Fitting a minibinder to the mixed surface of MgrA

A surface that mixes greasy and charged side chains poses an awkward problem: a binder has to cover the hydrophobic patches without stranding the neighbouring charges away from water. This site on MgrA, an HTH-type transcriptional regulator from Flavobacteriales, is such a surface, with leucines lying among basic and acidic residues on its helices.

Target sequence: MNNLTNEKVESIDLILKQTWLAVSKMYSEIAQAYDSTTVQALTLLKIDPKHGTRSTDLGPKMAIEPTSLTRIIKLLEDGEYIYKDKGSDDKREVFIKLTEKGVNARNISKEMVLSFNKMIVDKIDAEKLEVFKEVMDTILSLALDAIAKNKK

Starting minibinder, 92 residues: SGELAKRADETLAEVFELSDEKFALLMFNDLEGANEVADKILAKLEEAVGLAKTKKGKNKVLKMGMFIEHLLGSSMSPEQQARLDAVMDARM

Here is the predicted structure of the unmutated complex.
């Protein structure tokens, strides 16, 4: 954190933002090559491929707003990646389930994430990655604590 | 109808090119430049809404709006986000 001046400040925030923007851009270009979006791909990964996922559980798993989830579900249904089904035990529950096309797309998305993470693991020592995870967890906790204190 | 679909596709291609420009500006921490490009992105998306008449075309506009929101939305003002929401809701 040395030499933070008013001329060109490189904060931890900027490093995190630039890193995530670059990773997001990479995944978005890959998804576009499969006529998809990153958000569609991430949603497919959060759906249980065998049993489906309750519609009410999916939004929290994605950490996104209900209106954004509604738009994603519409696109996935229109693309025939998913369908809706009623729960076997509680008929009021709606499950989001993958079609065969959806399972294949989910597998492609999973391979994409695993491939990039293998590149990271192959390039960076395990000890450094472990310290990085601890640092990121601390930064995340600080941010969440600050959010909680500002809520009223 | 074919002419409108072609123009819609061309307009969305322009949005994608502008998204690359905004991404680069953000990577160089040029926030003022990125904000100016955001306005151009929104204007082109709004134009594409008017051109997209089929379900397929409207879904292309929605996909592009969600791409922009996911990649670039955190750098948009509340007024810009409201315009983006309107674009995505117009196809519904």
């Amino acid at each position: 954190m040395n030499n933070l001046t008013n001329e060109k400040v490189e904060s931890i925030d900027l490093i995190l933002k630039q890193t995530w923007l670059a990773v997001s851009k990479m995944y978005s270009e890959i998804a576009q090559a499969y006529d998809s979006t990153t958000v569609q791909a991430l949603t497919l990964l959060k759906i249980d491929p065998k049993h489906g996922t309750r519609s009410t559980d999916l939004g929290p798993k994605m950490a996104i707003e209900p209106t954004s989830l509604t738009r994603i579900i519409k696109l996935l249904e229109d693309g025939e990646y998913i369908y809706k089904d009623k729960g076997s035990d509680d008929k009021r529950e709606v499950f989001i389930k993958l079609t065969e096309k959806g399972v294949n797309a989910r597998n492609i998305s999973k391979e994409m994430v695993l491939s990039f993470n293998k590149m990271i693991v192959d390039k960076i020592d395990a000890e450094k990655l472990e310290v990085f995870k601890e640092v990121m967890d601390t930064i995340l906790s600080l941010a969440l604590d600050a959010i909680a204190k500002n809520k009223k | 109808s074919g002419e409108l679909a072609k123009r819609a596709d061309e307009t969305l291609a322009e949005v994608f090119e502008l998204s690359d420009e905004k991404f680069a500006l953000l990577m160089f921490n040029d926030l003022e430049g990125a904000n100016e490009v955001a306005d151009k992105i929104l204007a082109k998306l709004e134009e594409a809404v008017g051109l997209a008449k089929t379900k397929k075309g409207k879904n292309k506009v929605l996909k592009m709006g969600m791409f922009i929101e996911h990649l670039l939305g955190s750098s948009m003002s509340p007024e810009q986000q409201a315009r983006l929401d309107a674009v995505m809701d117009a196809r519904m």

Every structure and every shift in binding here is computed, not measured. Each variant is made from the running best and compared with it, and all mutations are in the binder.

Does the Leu31→Trp variant hold onto the target as well as the starting design? Result: No, it is predicted to hold on less well. Leu31, in the binder's second helix, only grazes target Lys17. With tryptophan, the complex has no reliable modelled arrangement, perhaps because the large ring does not fit at this edge.

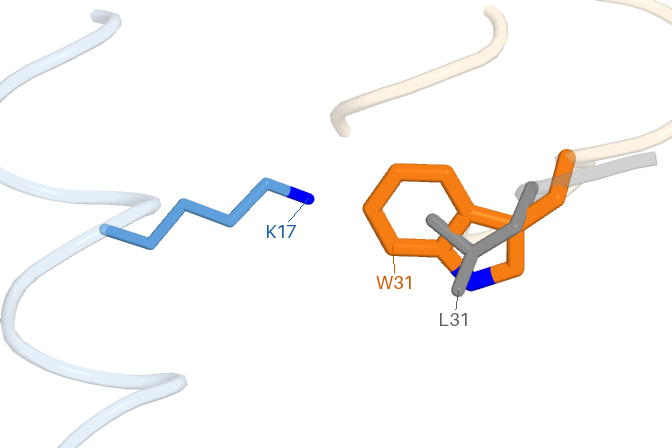
Leu31→Trp near target Lys17, with the old side chain gray, the new one orange and target residues blue. The close-ups each come from a single predicted structure, whose polar contacts are dashed; only those that persist from model to model count as bonds in the text.

True or false: relative to the running best, Leu62→Arg would favor binding. Result: False; it is predicted to disfavor binding. Leu62, in the binder's third helix, rests against target Arg71 and Leu75. The variant cannot be placed with confidence, plausibly because it trades hydrophobic packing for a positive charge beside another arginine.

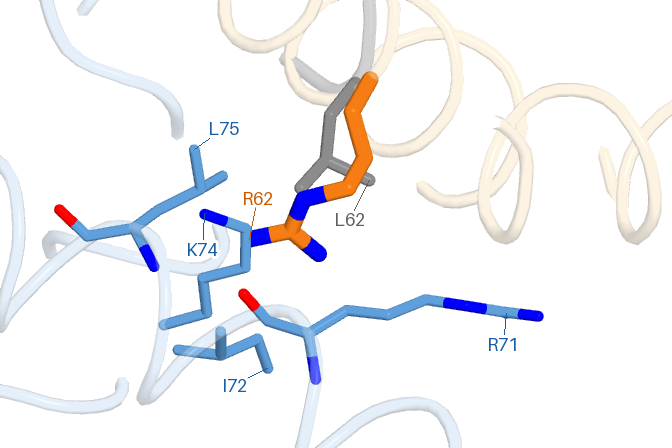
Leu62→Arg overlaid on the earlier pose, with target Arg71, Ile72, Lys74 and Leu75.

Is the Lys63→His variant a stronger binder? Result: No, it is predicted to be weaker. Binder Lys63 lies against target Thr37 and Leu75. A short ring may not reach as the flexible lysine does, although no dependable structure of the variant is available to check this.

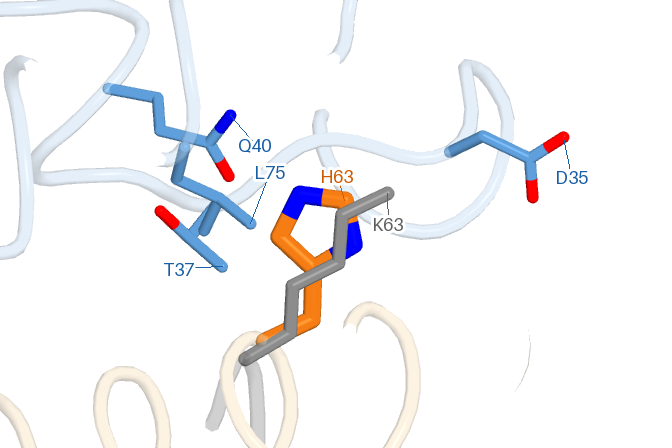
Lys63→His with target Asp35, Thr37, Gln40 and Leu75.

Put plainly, does Asn59→Arg help or harm binding? Result: It harms predicted binding. Binder Asn59 touches target Leu75 and hydrogen-bonds to target Asp78. Arginine could in principle pair with that acid, but no convincing binding mode emerges. Its length, or the nearby charge of target Lys74, may be the obstacle.

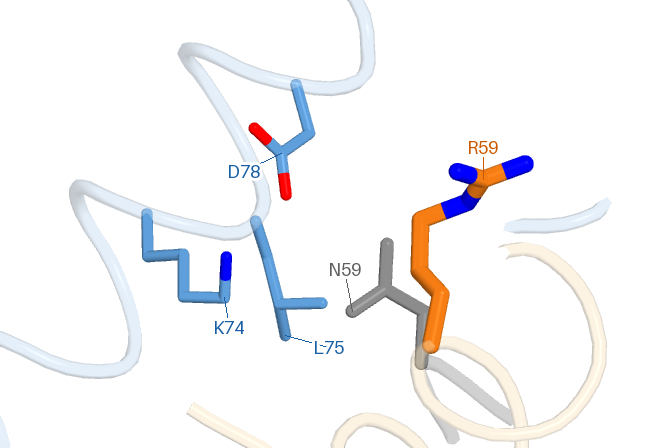
Asn59→Arg with target Lys74, Leu75 and Asp78.

Assume Leu72→Tyr is introduced. Is binding predicted to drop? Result: No, it is predicted to rise. Binder Leu72 has no lasting contact with the target, whereas tyrosine reaches from the third helix to target Leu21. Binder Leu26 also gains a backbone hydrogen bond to target Gln18. The longer aromatic side chain probably covers the hydrophobic patch more fully, and Tyr72 joins the running best.

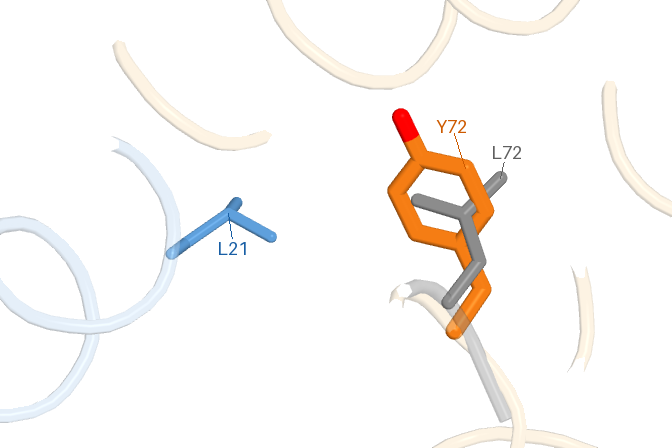
Leu72→Tyr beside target Leu21.

Does the Lys55→Asp variant still hold on as well as before? Result: Yes, and it is predicted to hold even better. Binder Lys55 forms a salt bridge with target Asp78, while the aspartate has no steady partner. Binder Asn59 also loses a hydrogen bond to target Lys74. In exchange, binder Glu69 settles against target Pro66 and Thr67, hydrogen-bonding to the latter. The benefit may come indirectly, through a shift in seating. Asp55 is carried forward.

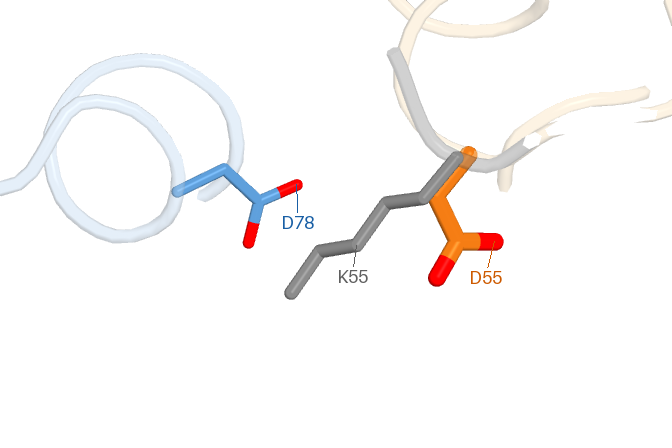
Lys55→Asp near target Asp78.

True or false: Asp20→Asn would favor binding. Result: False; the prediction is weaker binding. Asp20, in the binder's first helix, makes a salt bridge with target Lys25 but sits near the like charge of target Glu29. Asparagine offers Lys25 only a hydrogen bond, and binder Glu69 loses its new contacts. The ion pair seems worth more than relief from the repulsion.

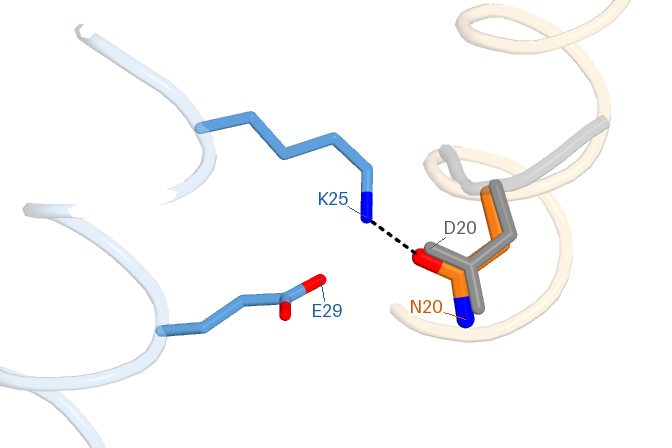
Asp20→Asn with target Lys25 and Glu29.

Is the Met66→Asp variant a stronger binder? Result: No, it is predicted to be far weaker. Binder Met66 nestles among target Val39, Thr67, Ile72 and Leu75. Aspartate leaves the placement of the binder uncertain, most likely because burying a charge among these largely nonpolar neighbours is costly.

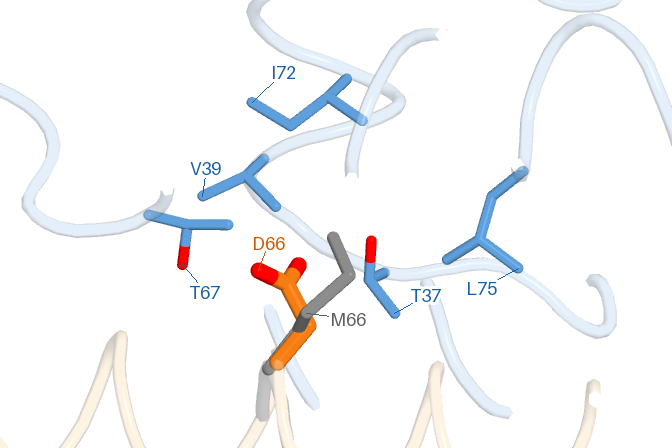
Met66→Asp overlaid on the earlier pose, with target Thr37, Val39, Thr67, Ile72 and Leu75.

Does Tyr72→Asn + Asp85→Ile help or harm? Result: It harms predicted binding severely. Binder Tyr72 covers target Leu21, and Asp85, in the binder's fourth helix, pairs with target Arg71. The variant gives up both ring and charge and has no trustworthy docked arrangement. The cost of each mutation cannot be separated.

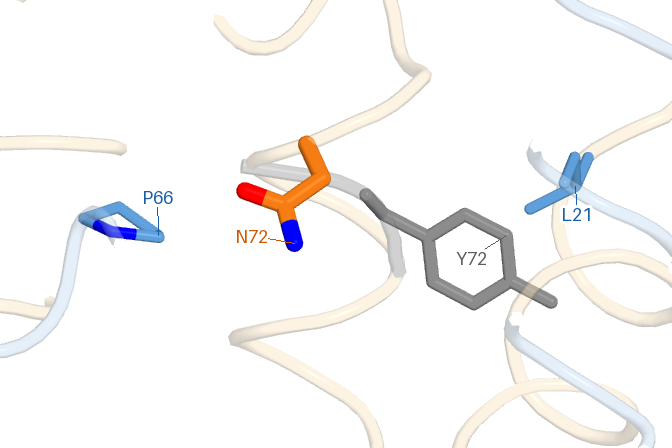
Tyr72→Asn overlaid on the earlier pose, with target Leu21 and Pro66.

Suppose Met27→Thr is introduced. Is binding predicted to drop? Result: Yes, it is predicted to drop sharply. Met27, at the end of the binder's first helix, leans on target Gln18 and hydrogen-bonds to it through the backbone. Threonine keeps the bond but loses the packing, which suggests that the long side chain matters in its own right.

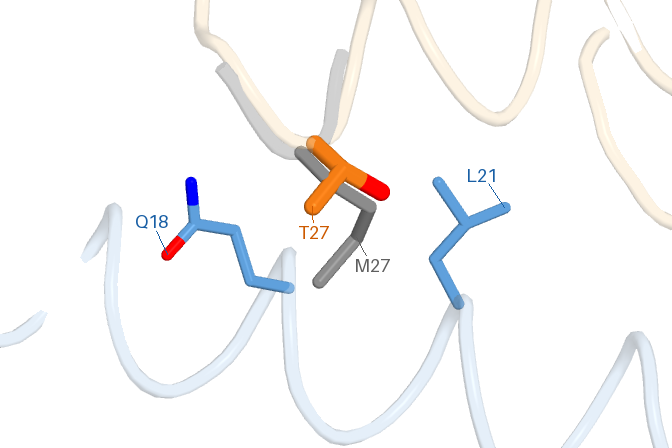
Met27→Thr with target Gln18 and Leu21.

Does the Met27→His + Asn29→Ile variant hold on as well as the running best? Result: No, its predicted hold is much weaker. Histidine also keeps the backbone bond to target Gln18 without the packing, and binder Leu26 loses its own bond to that glutamine. In the binder's loop, isoleucine touches target Leu14 as asparagine does. Losing methionine is a likely cause, though this pair does not isolate it.

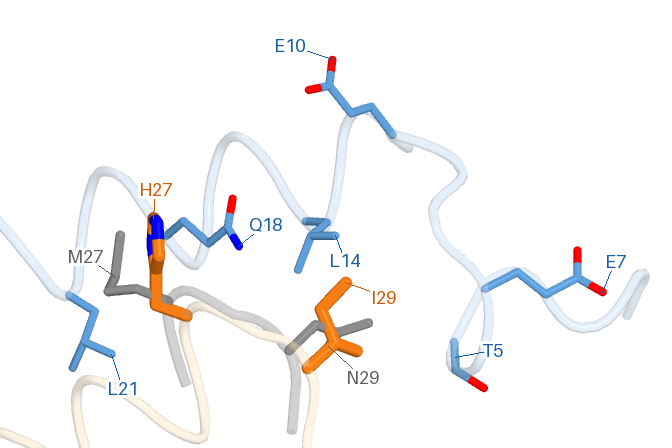
Met27→His + Asn29→Ile with target residues including Leu14, Gln18 and Leu21.

True or false: Phe16→Lys + Ser19→Asp would favor binding. Result: True, according to the prediction. Binder Phe16 simply rests on target Glu29, while lysine keeps that contact and adds a salt bridge. Binder Ser19 has no regular partner, while aspartate pairs with target Lys25. Each new residue also lies near a like charge, and binder Glu69 loses its contacts with target Pro66 and Thr67. The complementary pairs appear to outweigh those costs, and both mutations enter the running best, with neither credited alone.

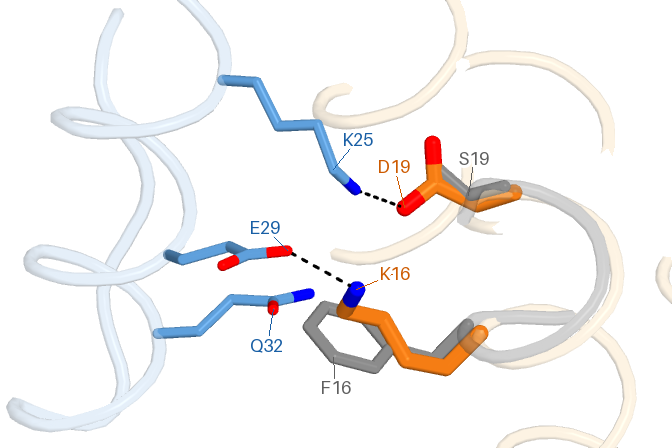
Phe16→Lys + Ser19→Asp with target Lys25, Glu29 and Gln32.

Is the Lys63→Asn variant a stronger binder? Result: No, it is computed to be weaker. In the running best, binder Lys63 now makes a salt bridge with target Asp35 and a hydrogen bond to that loop residue's backbone. Asparagine stays against target Thr37 and Leu75 but loses both links. A new contact between binder Met66 and target Arg71 apparently cannot compensate.

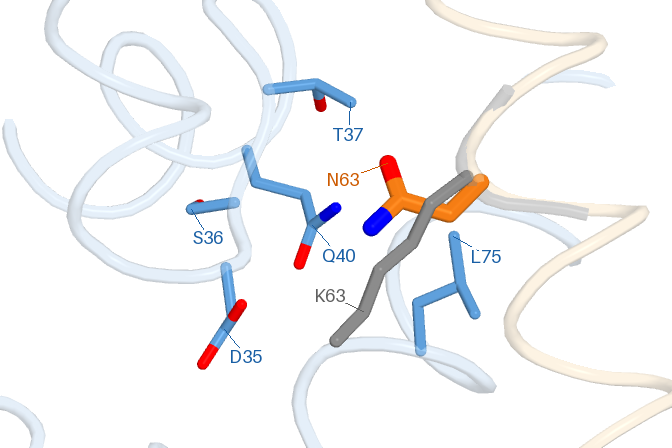
Lys63→Asn with target Asp35, Ser36, Thr37, Gln40 and Leu75.

In plain terms, does Leu71→Asn help or harm? Result: It does great harm to predicted binding. Binder Leu71 fits against target Leu21, Ser24 and Lys25. Asparagine instead hydrogen-bonds to target Ser24 and Ser28, while binder Tyr72 leaves target Leu21 and binder Leu26 loses its bond to target Gln18. New hydrogen bonds seem a poor trade for packing that may also support the neighbours.

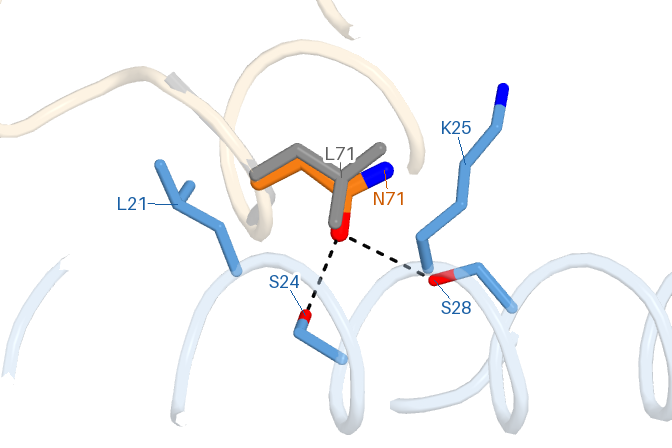
Leu71→Asn with target Leu21, Ser24, Lys25 and Ser28.

Assume His70→Glu is introduced. Is binding expected to drop? Result: Yes, a drop is predicted. Binder His70 lies on target Thr38 and Val39. Glutamate hydrogen-bonds to target Ser28 and Thr38 and to the backbone of Thr38 and Val39, but no longer packs against the valine. Binder Met66 also swaps target Ile72 for Thr37. The added bonds may not repay the cost of stripping water from a carboxylate.

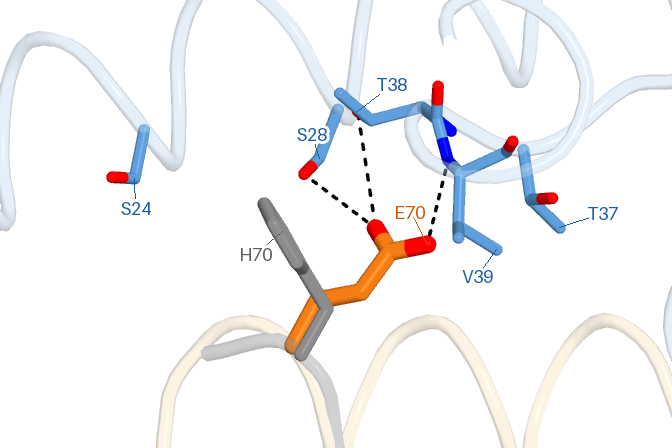
His70→Glu with target Ser24, Ser28, Thr37, Thr38 and Val39.

Does the Lys63→Leu variant keep as good a hold on the target? Result: No, it is predicted to hold on far less well. Leucine preserves the packing against target Thr37 and Leu75 but cannot make lysine's polar links to target Asp35, and binder Met66 loses touch with Leu75. Hydrophobic contact alone appears insufficient here.

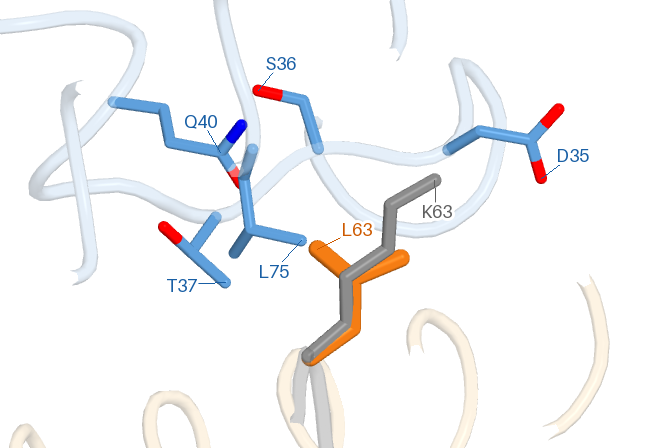
Lys63→Leu with target Asp35, Ser36, Thr37, Gln40 and Leu75.

True or false: Phe67→Thr would favor binding. Result: True; predicted binding improves. Binder Phe67 presses on target Ser28 and Gln32, whereas threonine only brushes them and target Thr37. Binder Met66 gains contact with target Arg71, and binder Asp19 no longer sits close to target Glu29. Removing a bulky ring from this polar patch may let the neighbours settle better. The threonine is carried forward.

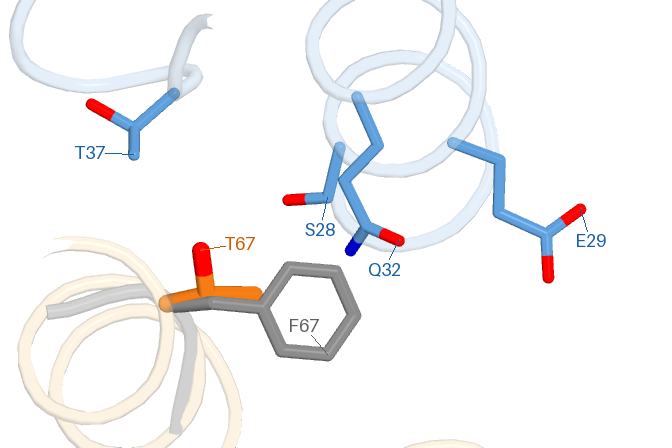
Phe67→Thr with target Ser28, Glu29, Gln32 and Thr37.

Is the Arg91→Met variant a stronger binder? Result: No, it is predicted to bind about as well. Binder Arg91 pairs with target Asp78 but lies near the positive target Lys74. Methionine removes both attraction and repulsion, which may cancel, and only skims that lysine. Binder Asn59 gains a hydrogen bond to target Lys74, and binder Leu71 reaches target Ser28. The running best keeps Arg91.

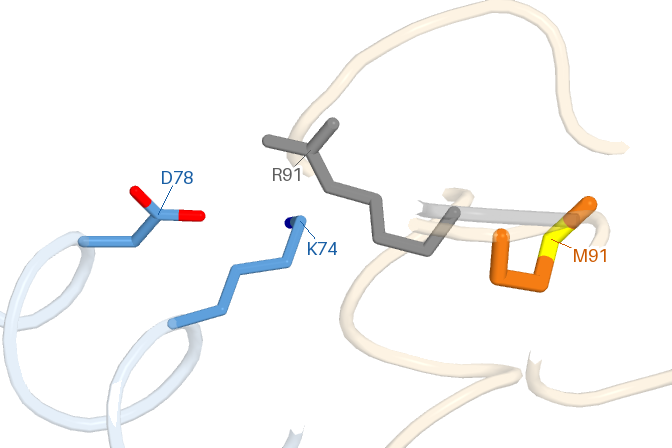
Arg91→Met with target Lys74 and Asp78.

The best design overall carries Phe16→Lys + Ser19→Asp + Lys55→Asp + Phe67→Thr + Leu72→Tyr. It is predicted to bind far better than the start, with a confidently modelled interface.

Final sequence: SGELAKRADETLAEVKELDDEKFALLMFNDLEGANEVADKILAKLEEAVGLAKTDKGKNKVLKMGMTIEHLYGSSMSPEQQARLDAVMDARM

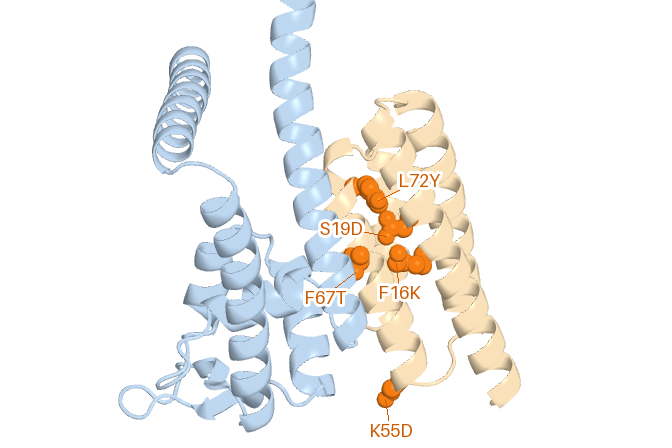
The final complex, with the target pale blue, the binder pale orange and side chains that differ from the start as orange spheres.

The predictions favor a binder that covers two hydrophobic patches. Binder Phe23, Leu26, Leu71 and Tyr72 surround target Leu21, with binder Met27 lying along target Gln18 nearby. Binder Leu62 and Met66 cover the area around target Leu75, and the ring of binder His70 rests on target Thr38 and Val39.

Around that packing, the predictions favor matched charges: binder Lys16 for target Glu29, binder Asp19 and Asp20 for target Lys25, and binder Lys63 for target Asp35. Binder Asp85 and Asp89 also meet target Arg71, though neither is tested alone. Not every contact earns its place, since threonine is preferred to phenylalanine at binder position 67, and aspartate to a salt-bridging lysine at 55. The changes predicted to be worth avoiding are charges at binder positions 62, 66 and 70, extra bulk at 31 and 59, loss of the binder's Met27 or Lys63, and trading the packing at position 71 for hydrogen bonds.